The target was a DUF3088 family protein from Bacteroidota: MALKATIHKDRLFLLNPNFKDERLGAESQFYFCPFNAMLEGVLHYYPELKDKLDITYVDFPRPRKPIIHFLGEENQGTPVLVLPSGQEHSTQLPVQQYRENRFIHGSEGIAAYLAEKYGIALIHP

The starting binder was a nanobody, numbered here sequentially along its chain: EVQLVESGGGLVQAGGSLRLSCAASGSIFNFKIMGWYRQAPGKQRVVVASITRDDKKYYSNSVKGRFTISRDNAKNTVYLQMNSLKPEDTAVYYCWLETRIAQEYWGQGTQVTVSS

Co-folded model of the target and the binder:
């Protein structure tokens, strides 16, 4: 019997840069994702976050098994943050749920959560 | 929330045509890219055709020249016109959409079976 994973730290999934995207054609260029890059910038500005988060990098192609483990096959987009069990958060944050796991998609929502919980600066409007 | 509902699948003889439709309920104003994947038995789900927000269209090499993706913004619907169908095109076809914040939406899938 497989048990649901319990996490004790915020789990941040980021996308490795320099990927091809077959959805943009067979001769796709190399890309980086600007939303993942923004969070890399946040981690650069506030390196103490690296000790507070479990950071996992995934490659572009599906399946992204580390994400699927927490969020299922239909929630594999990055950047995504999985909250620890029982974590309180303000109702303004865009928290979604898959089974027992709560998560935030997207760099702006994740940055807002990190500011609320860890006291880093707010994303500029 | 966005829900995607595919239609238009079925059984067709090789050389025939089918038109798949995918109706989106809810707001898709923030989509980045949408399109069609297919999954043949025992294989992984792969992209067939995509259309970006600025109407750029892309096709896998296996369908280029035979399939055409289009959309009707007034109806929130994307289409896949599939011509010159081959037995190798037999698969479950999934409509799919990704937003700018990495949210993904998938349809339930529609079976396409091409008999020789």
């Amino acid at each position: 019997m497989a048990l649901k994973a319990t996490i004790h730290k915020d789990r941040l999934f980021l996308l490795n840069p320099n990927f091809k995207d077959e959805r943009l054609g067979a001769e796709s260029q190399f890309y980086f994702c600007p939303f993942n890059a923004m969070l890399e910038g946040v981690l650069h500005y506030y390196p103490e976050l690296k000790d507070k988060l479990d950071i996992t990098y995934v490659d572009f192609p599906r399946p992204r098994k580390p994400i699927i483990h927490f969020l299922g096959e239909e929630n594999q987009g990055t950047p995504v943050l999985v909250l620890p069990s029982g974590q309180e958060h303000s109702t303004q944050l865009p928290v979604q749920q898959y089974r027992e796991n709560r998560f935030i998609h997207g760099s702006e929502g994740i940055a807002a959560y990190l500011a609320e919980k860890y006291g880093i600066a707010l994303i500029h409007p | 929330e966005v829900q995607l509902v595919e239609s238009g699948g079925g059984l067709v003889q090789a050389g025939g045509s089918l038109r798949l439709s995918c109706a989106a309920s809810g707001s898709i104003f923030n989509f980045k890219i949408m399109g069609w994947y297919r999954q043949a038995p025992g294989k992984q789900r792969v992209v067939v055709a995509s259309i970006t927000r600025d109407d750029k269209k892309y096709y896998s090499n296996s369908v280029k020249g035979r399939f055409t993706i289009s959309r009707d913004n007034a109806k929130n619907t994307v289409y896949l016109q599939m011509n010159s169908l081959k037995p190798e095109d037999t698969a479950v076809y999934y409509c799919w959409l990704e937003t700018r914040i990495a949210q993904e939406y998938w349809g339930q899938g529609t079976q396409v079976t091409v008999s020789s």

None of these binders was made or assayed; all structures and binding effects are predictions.

The first variant carried E104I in CDR3, where the binder's glutamate formed a salt bridge with target R62. What followed for predicted binding was no net effect, and the starting design remained the incumbent, the best so far. I104 packed against R62 instead, while binder E98 lost its own bridge to that arginine. An arginine has a hydrocarbon stem as well as a charged tip, so nonpolar contact may have offset the lost charge pairing.

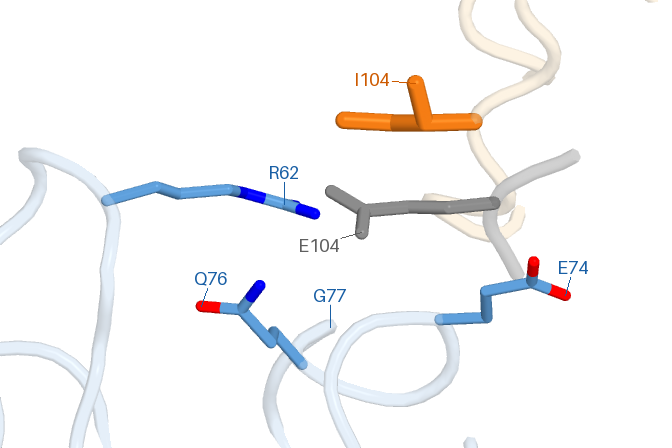
E104I near target R62, E74, Q76 and G77, with the old side chain gray, the new one orange and target residues blue. Here and below, any dashes link polar atoms that lie close in one sampled model; the text counts only contacts that most of the models share.

The next variant combined S50G and Y58W in CDR2 with E98R and E104D in CDR3. Binder S50 had hydrogen-bonded to the backbone of target R23, Y58 had lain against R23, L24 and G25, E98 had paired with R23 and R62, and E104 with R62. Taken together, the edits appeared to disfavor predicted binding strongly and were dropped. No reliable pose emerged. Placing an arginine beside two target arginines could have been repulsive, though that edit was not tested alone.

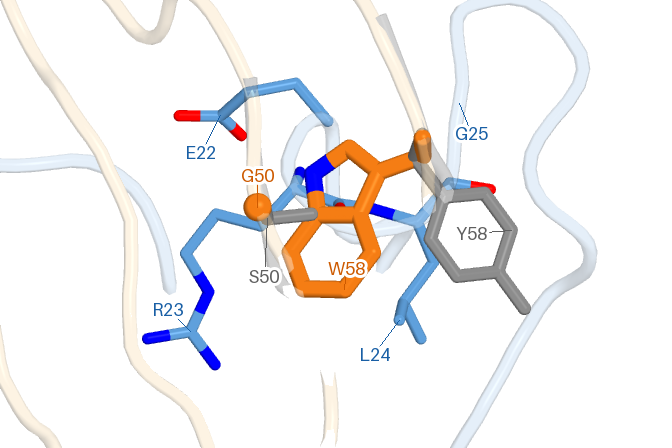
Y58W and S50G laid onto the incumbent's pose, near target E22 to G25.

S50K and Y58R replaced the same two CDR2 contacts, and I101F enlarged a CDR3 residue that only grazed target H105 and G106. The predicted verdict was destabilizing for binding, and the incumbent stayed. The binder's placement became uncertain, perhaps because two long, positive side chains now crowded target R23.

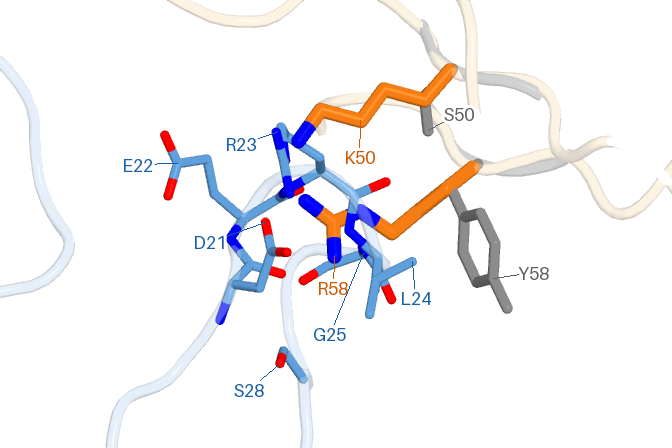
Y58R and S50K laid onto the incumbent's pose, near target D21 to G25 and S28.

Y58L alone exchanged the ring lying along target R23 to G25 for a branched aliphatic group. It appeared to impair predicted binding and was not kept. With no dependable pose, the reason could only be inferred: leucine lacks the reach, flat face and hydroxyl that may suit tyrosine to this loop.

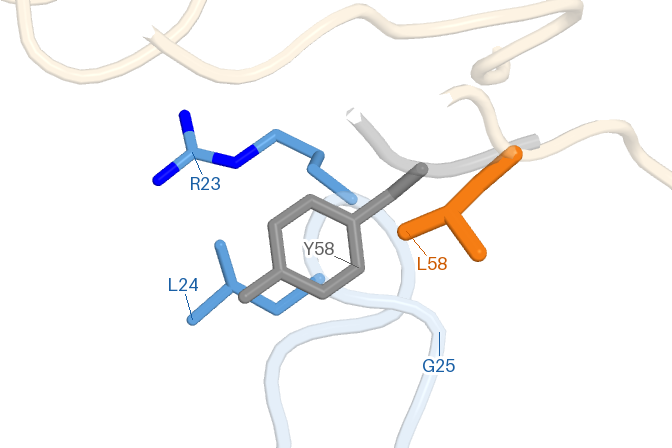
Y58L beside target R23, L24 and G25.

Y58L was then joined by S50R, at the serine bonded to target R23, and T52V, at a CDR2 threonine that brushed target L24. The predicted binding call was a large loss, and the set was discarded. The complex could not be modelled with confidence. Since Y58L alone had cost less, the added edits probably contributed, with the bulky, positive R50 the likelier suspect.

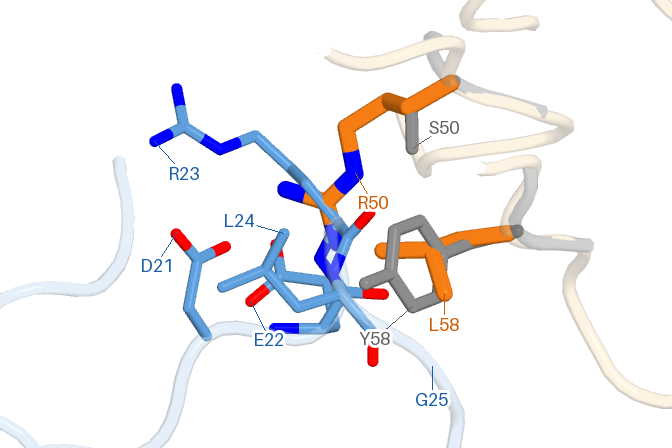
Y58L and S50R laid onto the incumbent's pose, near target D21 to G25.

The binder was next changed by I33L, R53S, K57T and A102G. In CDR1, I33 had rested on target R23; in CDR3, A102 had rested on target G77 and T78; the two CDR2 residues had no lasting contact. The predicted result was no net effect, leaving the incumbent in place. L33 reached target L24 as well as R23, but G102 only skimmed the surface, and the bridge from binder E98 to target R62 disappeared. Small gains and losses may have cancelled.

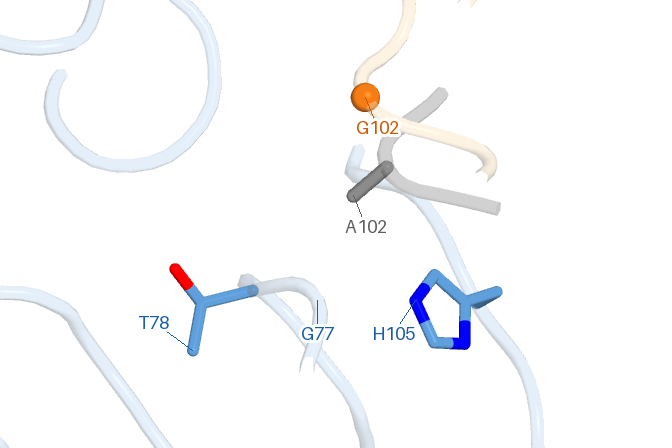
A102G near target G77, T78 and H105.

R100I replaced a CDR3 arginine that lightly touched target F35. Taken on its own, it appeared binding-neutral in the prediction and was not adopted. I100 met F35 just as lightly. Elsewhere, binder framework residue R45 gained salt bridges with target E73 and E74, while binder E98 lost its bridge to R62, suggesting that contacts were redistributed without overall benefit.

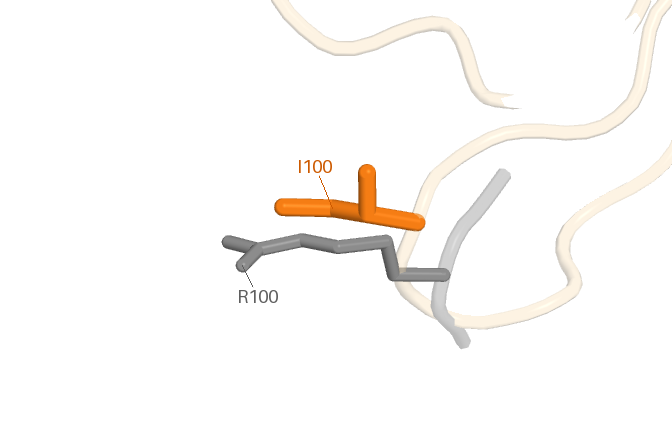
R100I, with no target residue close enough to be drawn.

Another variant brought together I33L, I101F, A102G and E104I. The old residues had, respectively, packed against target R23, grazed H105 and G106, rested on G77 and T78, and paired with R62. The predicted verdict was stabilizing for binding, and this variant became the incumbent. L33 covered target R23 and L24, F101 settled against H105 and G106, the G102 backbone hydrogen-bonded to R62, and I104 packed against that same arginine. Binder K32 also no longer sat near the like charge of target R23. The larger ring and flexible glycine may have seated CDR3 better, but no single edit could be credited.

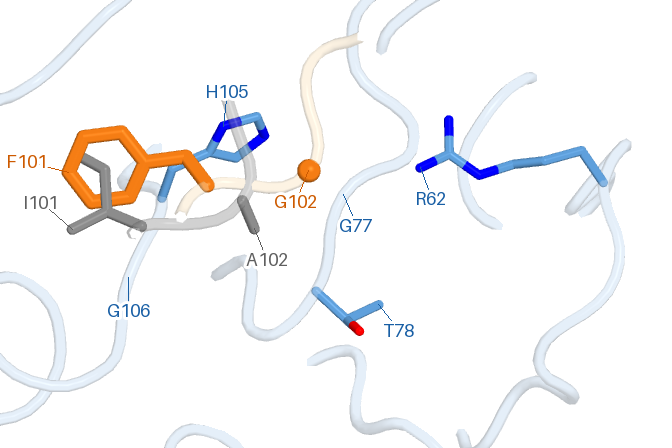
I101F and A102G among target R62, G77, T78, H105 and G106.

L33F put a ring in place of the leucine touching target R23 and L24. It appeared to impair predicted binding severely, so leucine stayed. No credible pose remained. As both isoleucine and leucine had been accommodated, the space was probably too tight for phenylalanine.

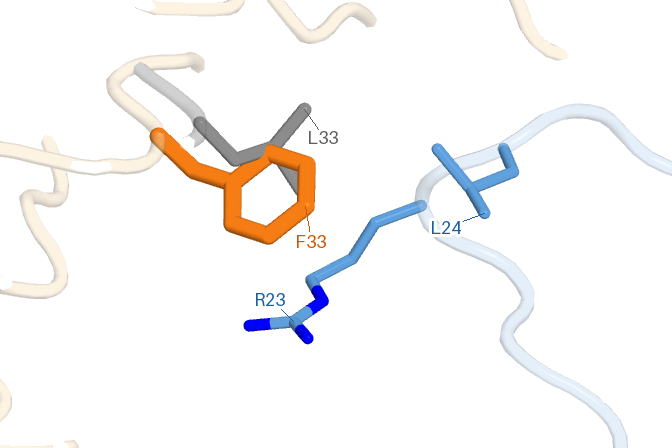
L33F beside target R23 and L24.

K32I removed a CDR1 lysine that by now had no persistent target contact. The predicted binding call was a gain, and the edit was carried forward. I32 made no persistent contact either, but binder R100 now packed against target F35. Less positive charge facing an arginine-bearing site may have helped, although the contacts at position 32 did not explain the result.

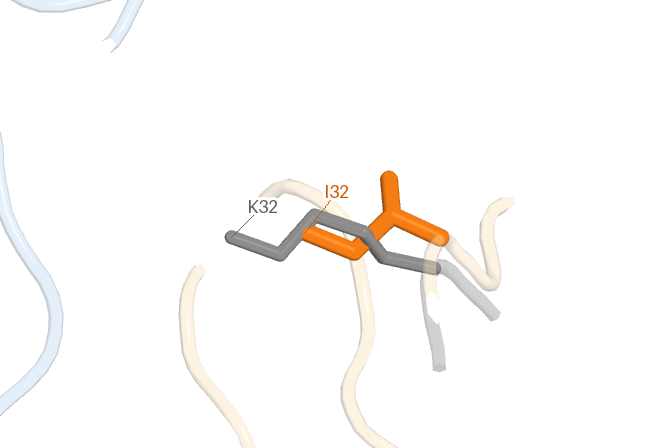
K32I, with no target residue close enough to be drawn.

CDR3 was then changed by E98Y, R100T, F101Y and G102R. Binder E98 had paired with target R23, R100 had touched F35 and paired with E108, F101 had lain on H105 and G106, and G102 had bonded to R62. What followed for predicted binding was severe impairment, and the incumbent stood. The pose was unresolved. Losing the counter-charge to target R23 and adding an arginine near target R62 were both plausible causes.

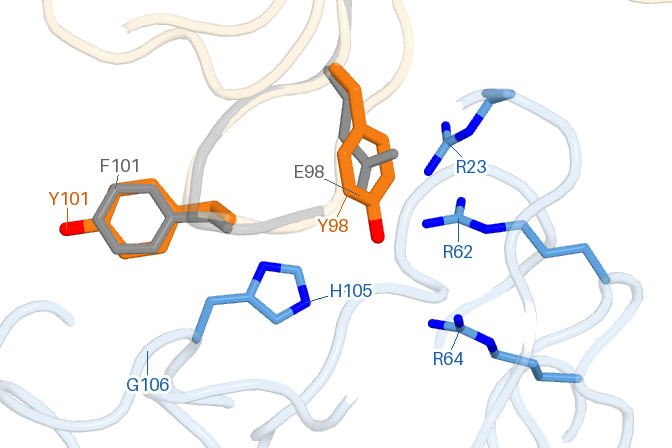
E98Y and F101Y laid onto the incumbent's pose, near target R23, R62, R64, H105 and G106.

The following variant carried Y58F, F101Q, G102H and I104D. Binder Y58 had touched target L24, F101 had covered H105 and G106, and G102 and I104 had both engaged R62. Together the edits appeared to disfavor predicted binding and were rejected. The binder adopted a different pose, with F58 on target E22 and R23, Q101 on F35, and H102 making only glancing contacts. D104 formed a salt bridge with target R62, which apparently did not make up for the other changes.

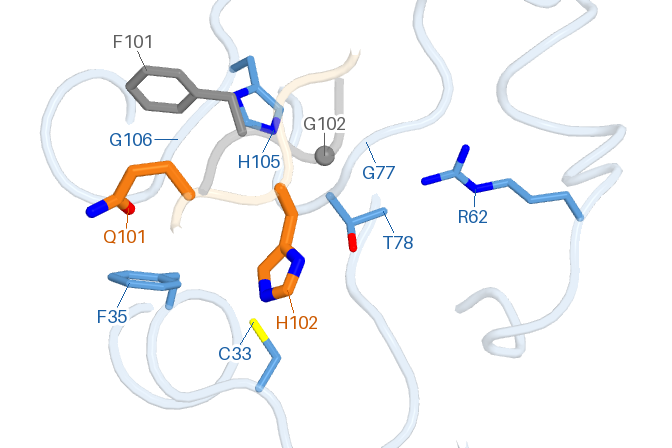
G102H and F101Q near target C33, F35, R62, G77, T78, H105 and G106.

F31W in CDR1 and T99D in CDR3 altered residues with no regular target contact, and came with R100I, at the arginine touching target F35 and E108. The predicted verdict was stabilizing for binding, making this the new incumbent. W31 and D99 likewise made no regular contact, and I100 kept the packing on F35 without the salt bridge. Binder Q103, though unedited, gained hydrogen bonds to target N75 and the backbones of E74 and G77. The edits may have repositioned CDR3 indirectly. R100I had been neutral in an earlier background, and its share here was unknown.

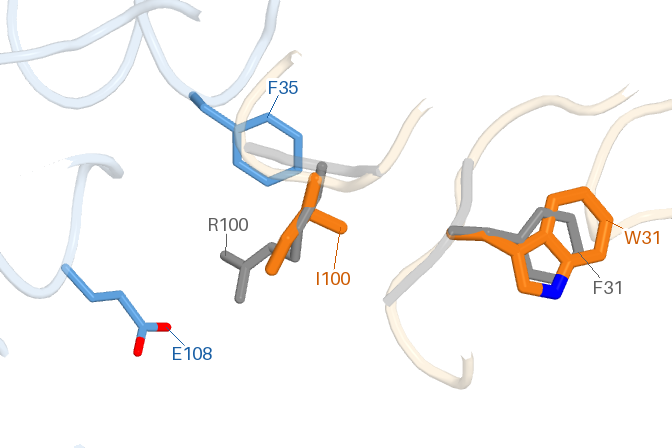
R100I and F31W, with target F35 and E108.

L33M, S50R, F101W and G102I altered the binder's contacts with target R23 and L24, the R23 backbone, H105 and G106, and R62, respectively. They appeared to impair predicted binding greatly and were abandoned. No trustworthy pose was found. Each new side chain was longer or bulkier, so crowding was a reasonable explanation.

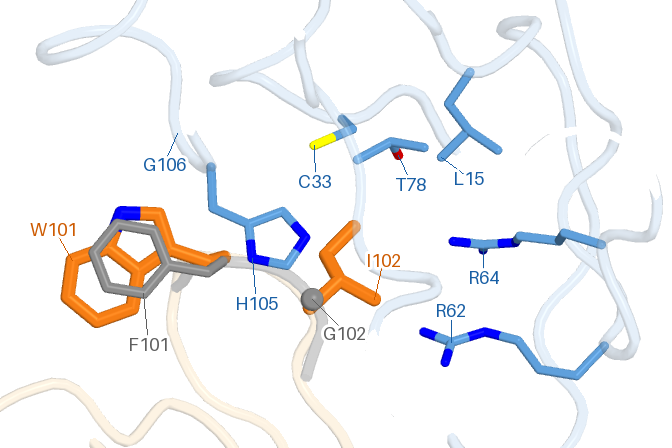
F101W and G102I laid onto the incumbent's pose, near target residues including R62, T78, H105 and G106.

In CDR2, S50A removed the hydroxyl of the serine bonded to target R23, Y58L removed the ring on target L24 and G25, and Y59F changed a residue without sustained contact. The predicted binding call was a large loss, and none was retained. The binder had no well-defined placement. Y58L had already been costly alone, and losing the serine's hydrogen bond may have added to that cost.

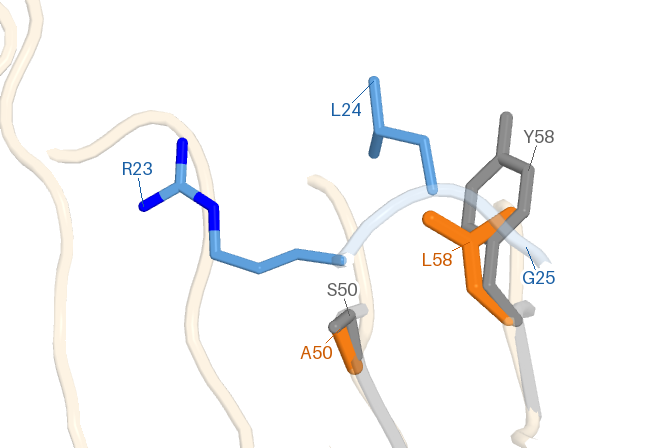
Y58L and S50A laid onto the incumbent's pose, near target R23, L24 and G25.

The binder was changed by K57T alone, at a CDR2 lysine that did not consistently touch the target. No net effect on binding was predicted, and the lysine stayed. Threonine made no consistent contact either, as would be expected of a position outside the interface.

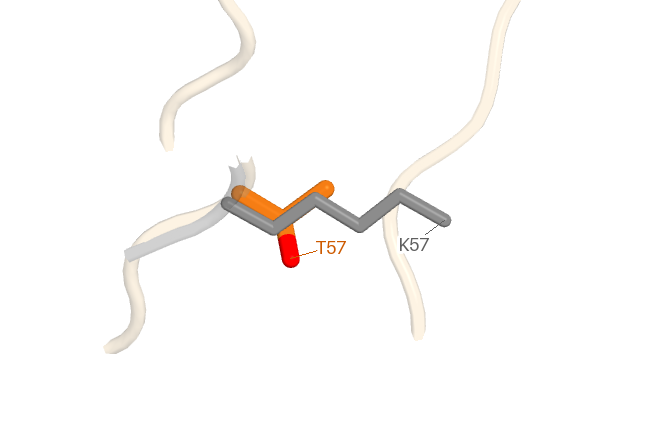
K57T, with no target residue close enough to be drawn.

Y58F, F101L, G102F and Q103H came next. Binder Y58 had lain on target L24 and G25, F101 on H105 and G106, G102 had bonded to R62, and Q103 to E74, N75 and G77. Taken together, the edits appeared to disfavor predicted binding strongly and were set aside. The pose was too uncertain to interpret, but a ring in place of glycine and the loss of the glutamine amide could each have unseated CDR3.

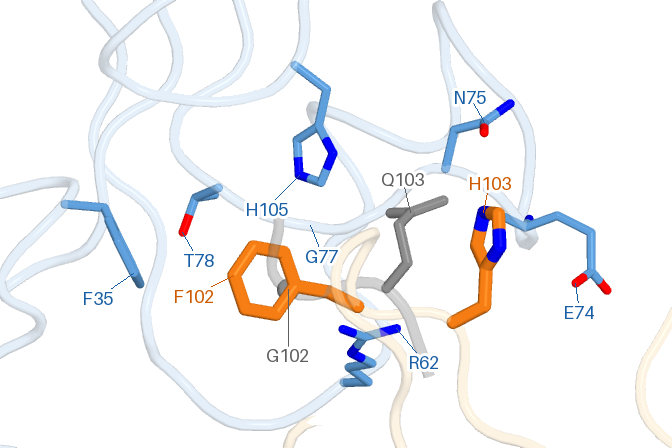
Q103H and G102F near target F35, R62, E74, N75, G77, T78 and H105.

I100R, F101I and Q103N changed the CDR3 residues that met target F35, H105 and G106, and the loop from E74 to G77, respectively. The predicted verdict was strongly destabilizing for binding, and the incumbent was kept. R100 touched target F35 and regained its bridge to E108, and I101 still packed against H105 and G106. N103, however, lost the hydrogen bonds and only brushed target E74 and H105. Asparagine is one methylene shorter than glutamine and may have fallen short, although the edit was not isolated.

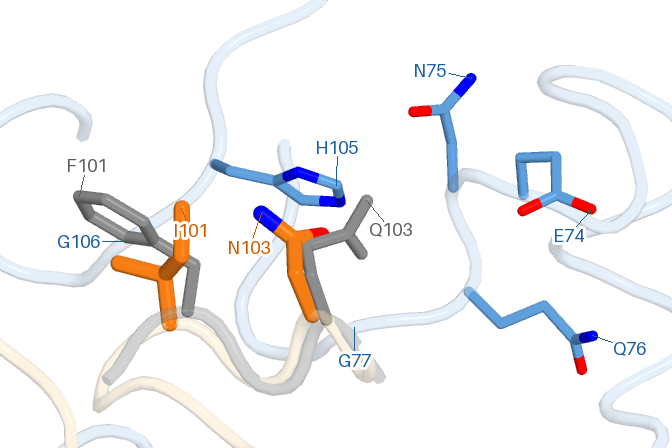
Q103N and F101I near target E74 to G77, H105 and G106.

The best design overall carried F31W, K32I, I33L, T99D, R100I, I101F, A102G and E104I. It had a confidently modelled interface and was predicted to bind far better than the start: EVQLVESGGGLVQAGGSLRLSCAASGSIFNWILMGWYRQAPGKQRVVVASITRDDKKYYSNSVKGRFTISRDNAKNTVYLQMNSLKPEDTAVYYCWLEDIFGQIYWGQGTQVTVSS

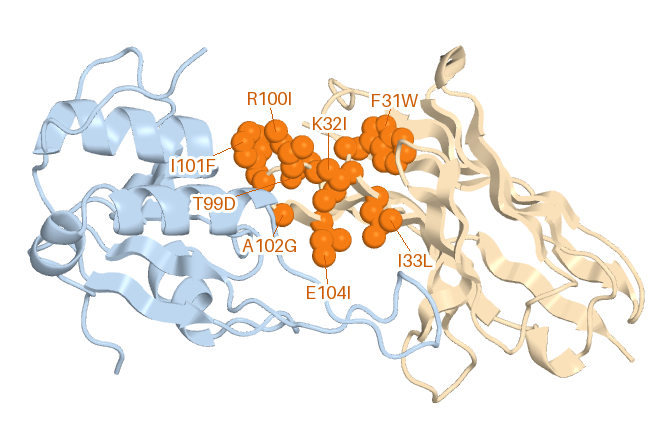
The final complex, with the target pale blue, the binder pale orange and side chains that differ from the start as orange spheres.

The predictions favored a binder that enclosed target R23 and its neighbors. Binder E98 supplied the counter-charge, S50 bonded to the backbone, Y37 bonded to target E22, and L33, Y37, V47 and W96 packed around the arginine. The clearest preferences, from single edits, were for leucine over phenylalanine at binder position 33, tyrosine over leucine at 58, and isoleucine over lysine at 32.

Along CDR3, the favored arrangement placed I100 on target F35, an aromatic F101 on H105 and G106, a small G102 with its backbone bonded to R62, and Q103 reaching E74, N75 and G77. These preferences rested mainly on combined edits. Position 104 could meet target R62 with either glutamate or isoleucine. The changes to avoid, with the same caution about combined edits, were large or positive side chains at binder position 50, bulk at 102, loss of the acid at 98, and replacement of the glutamine at 103.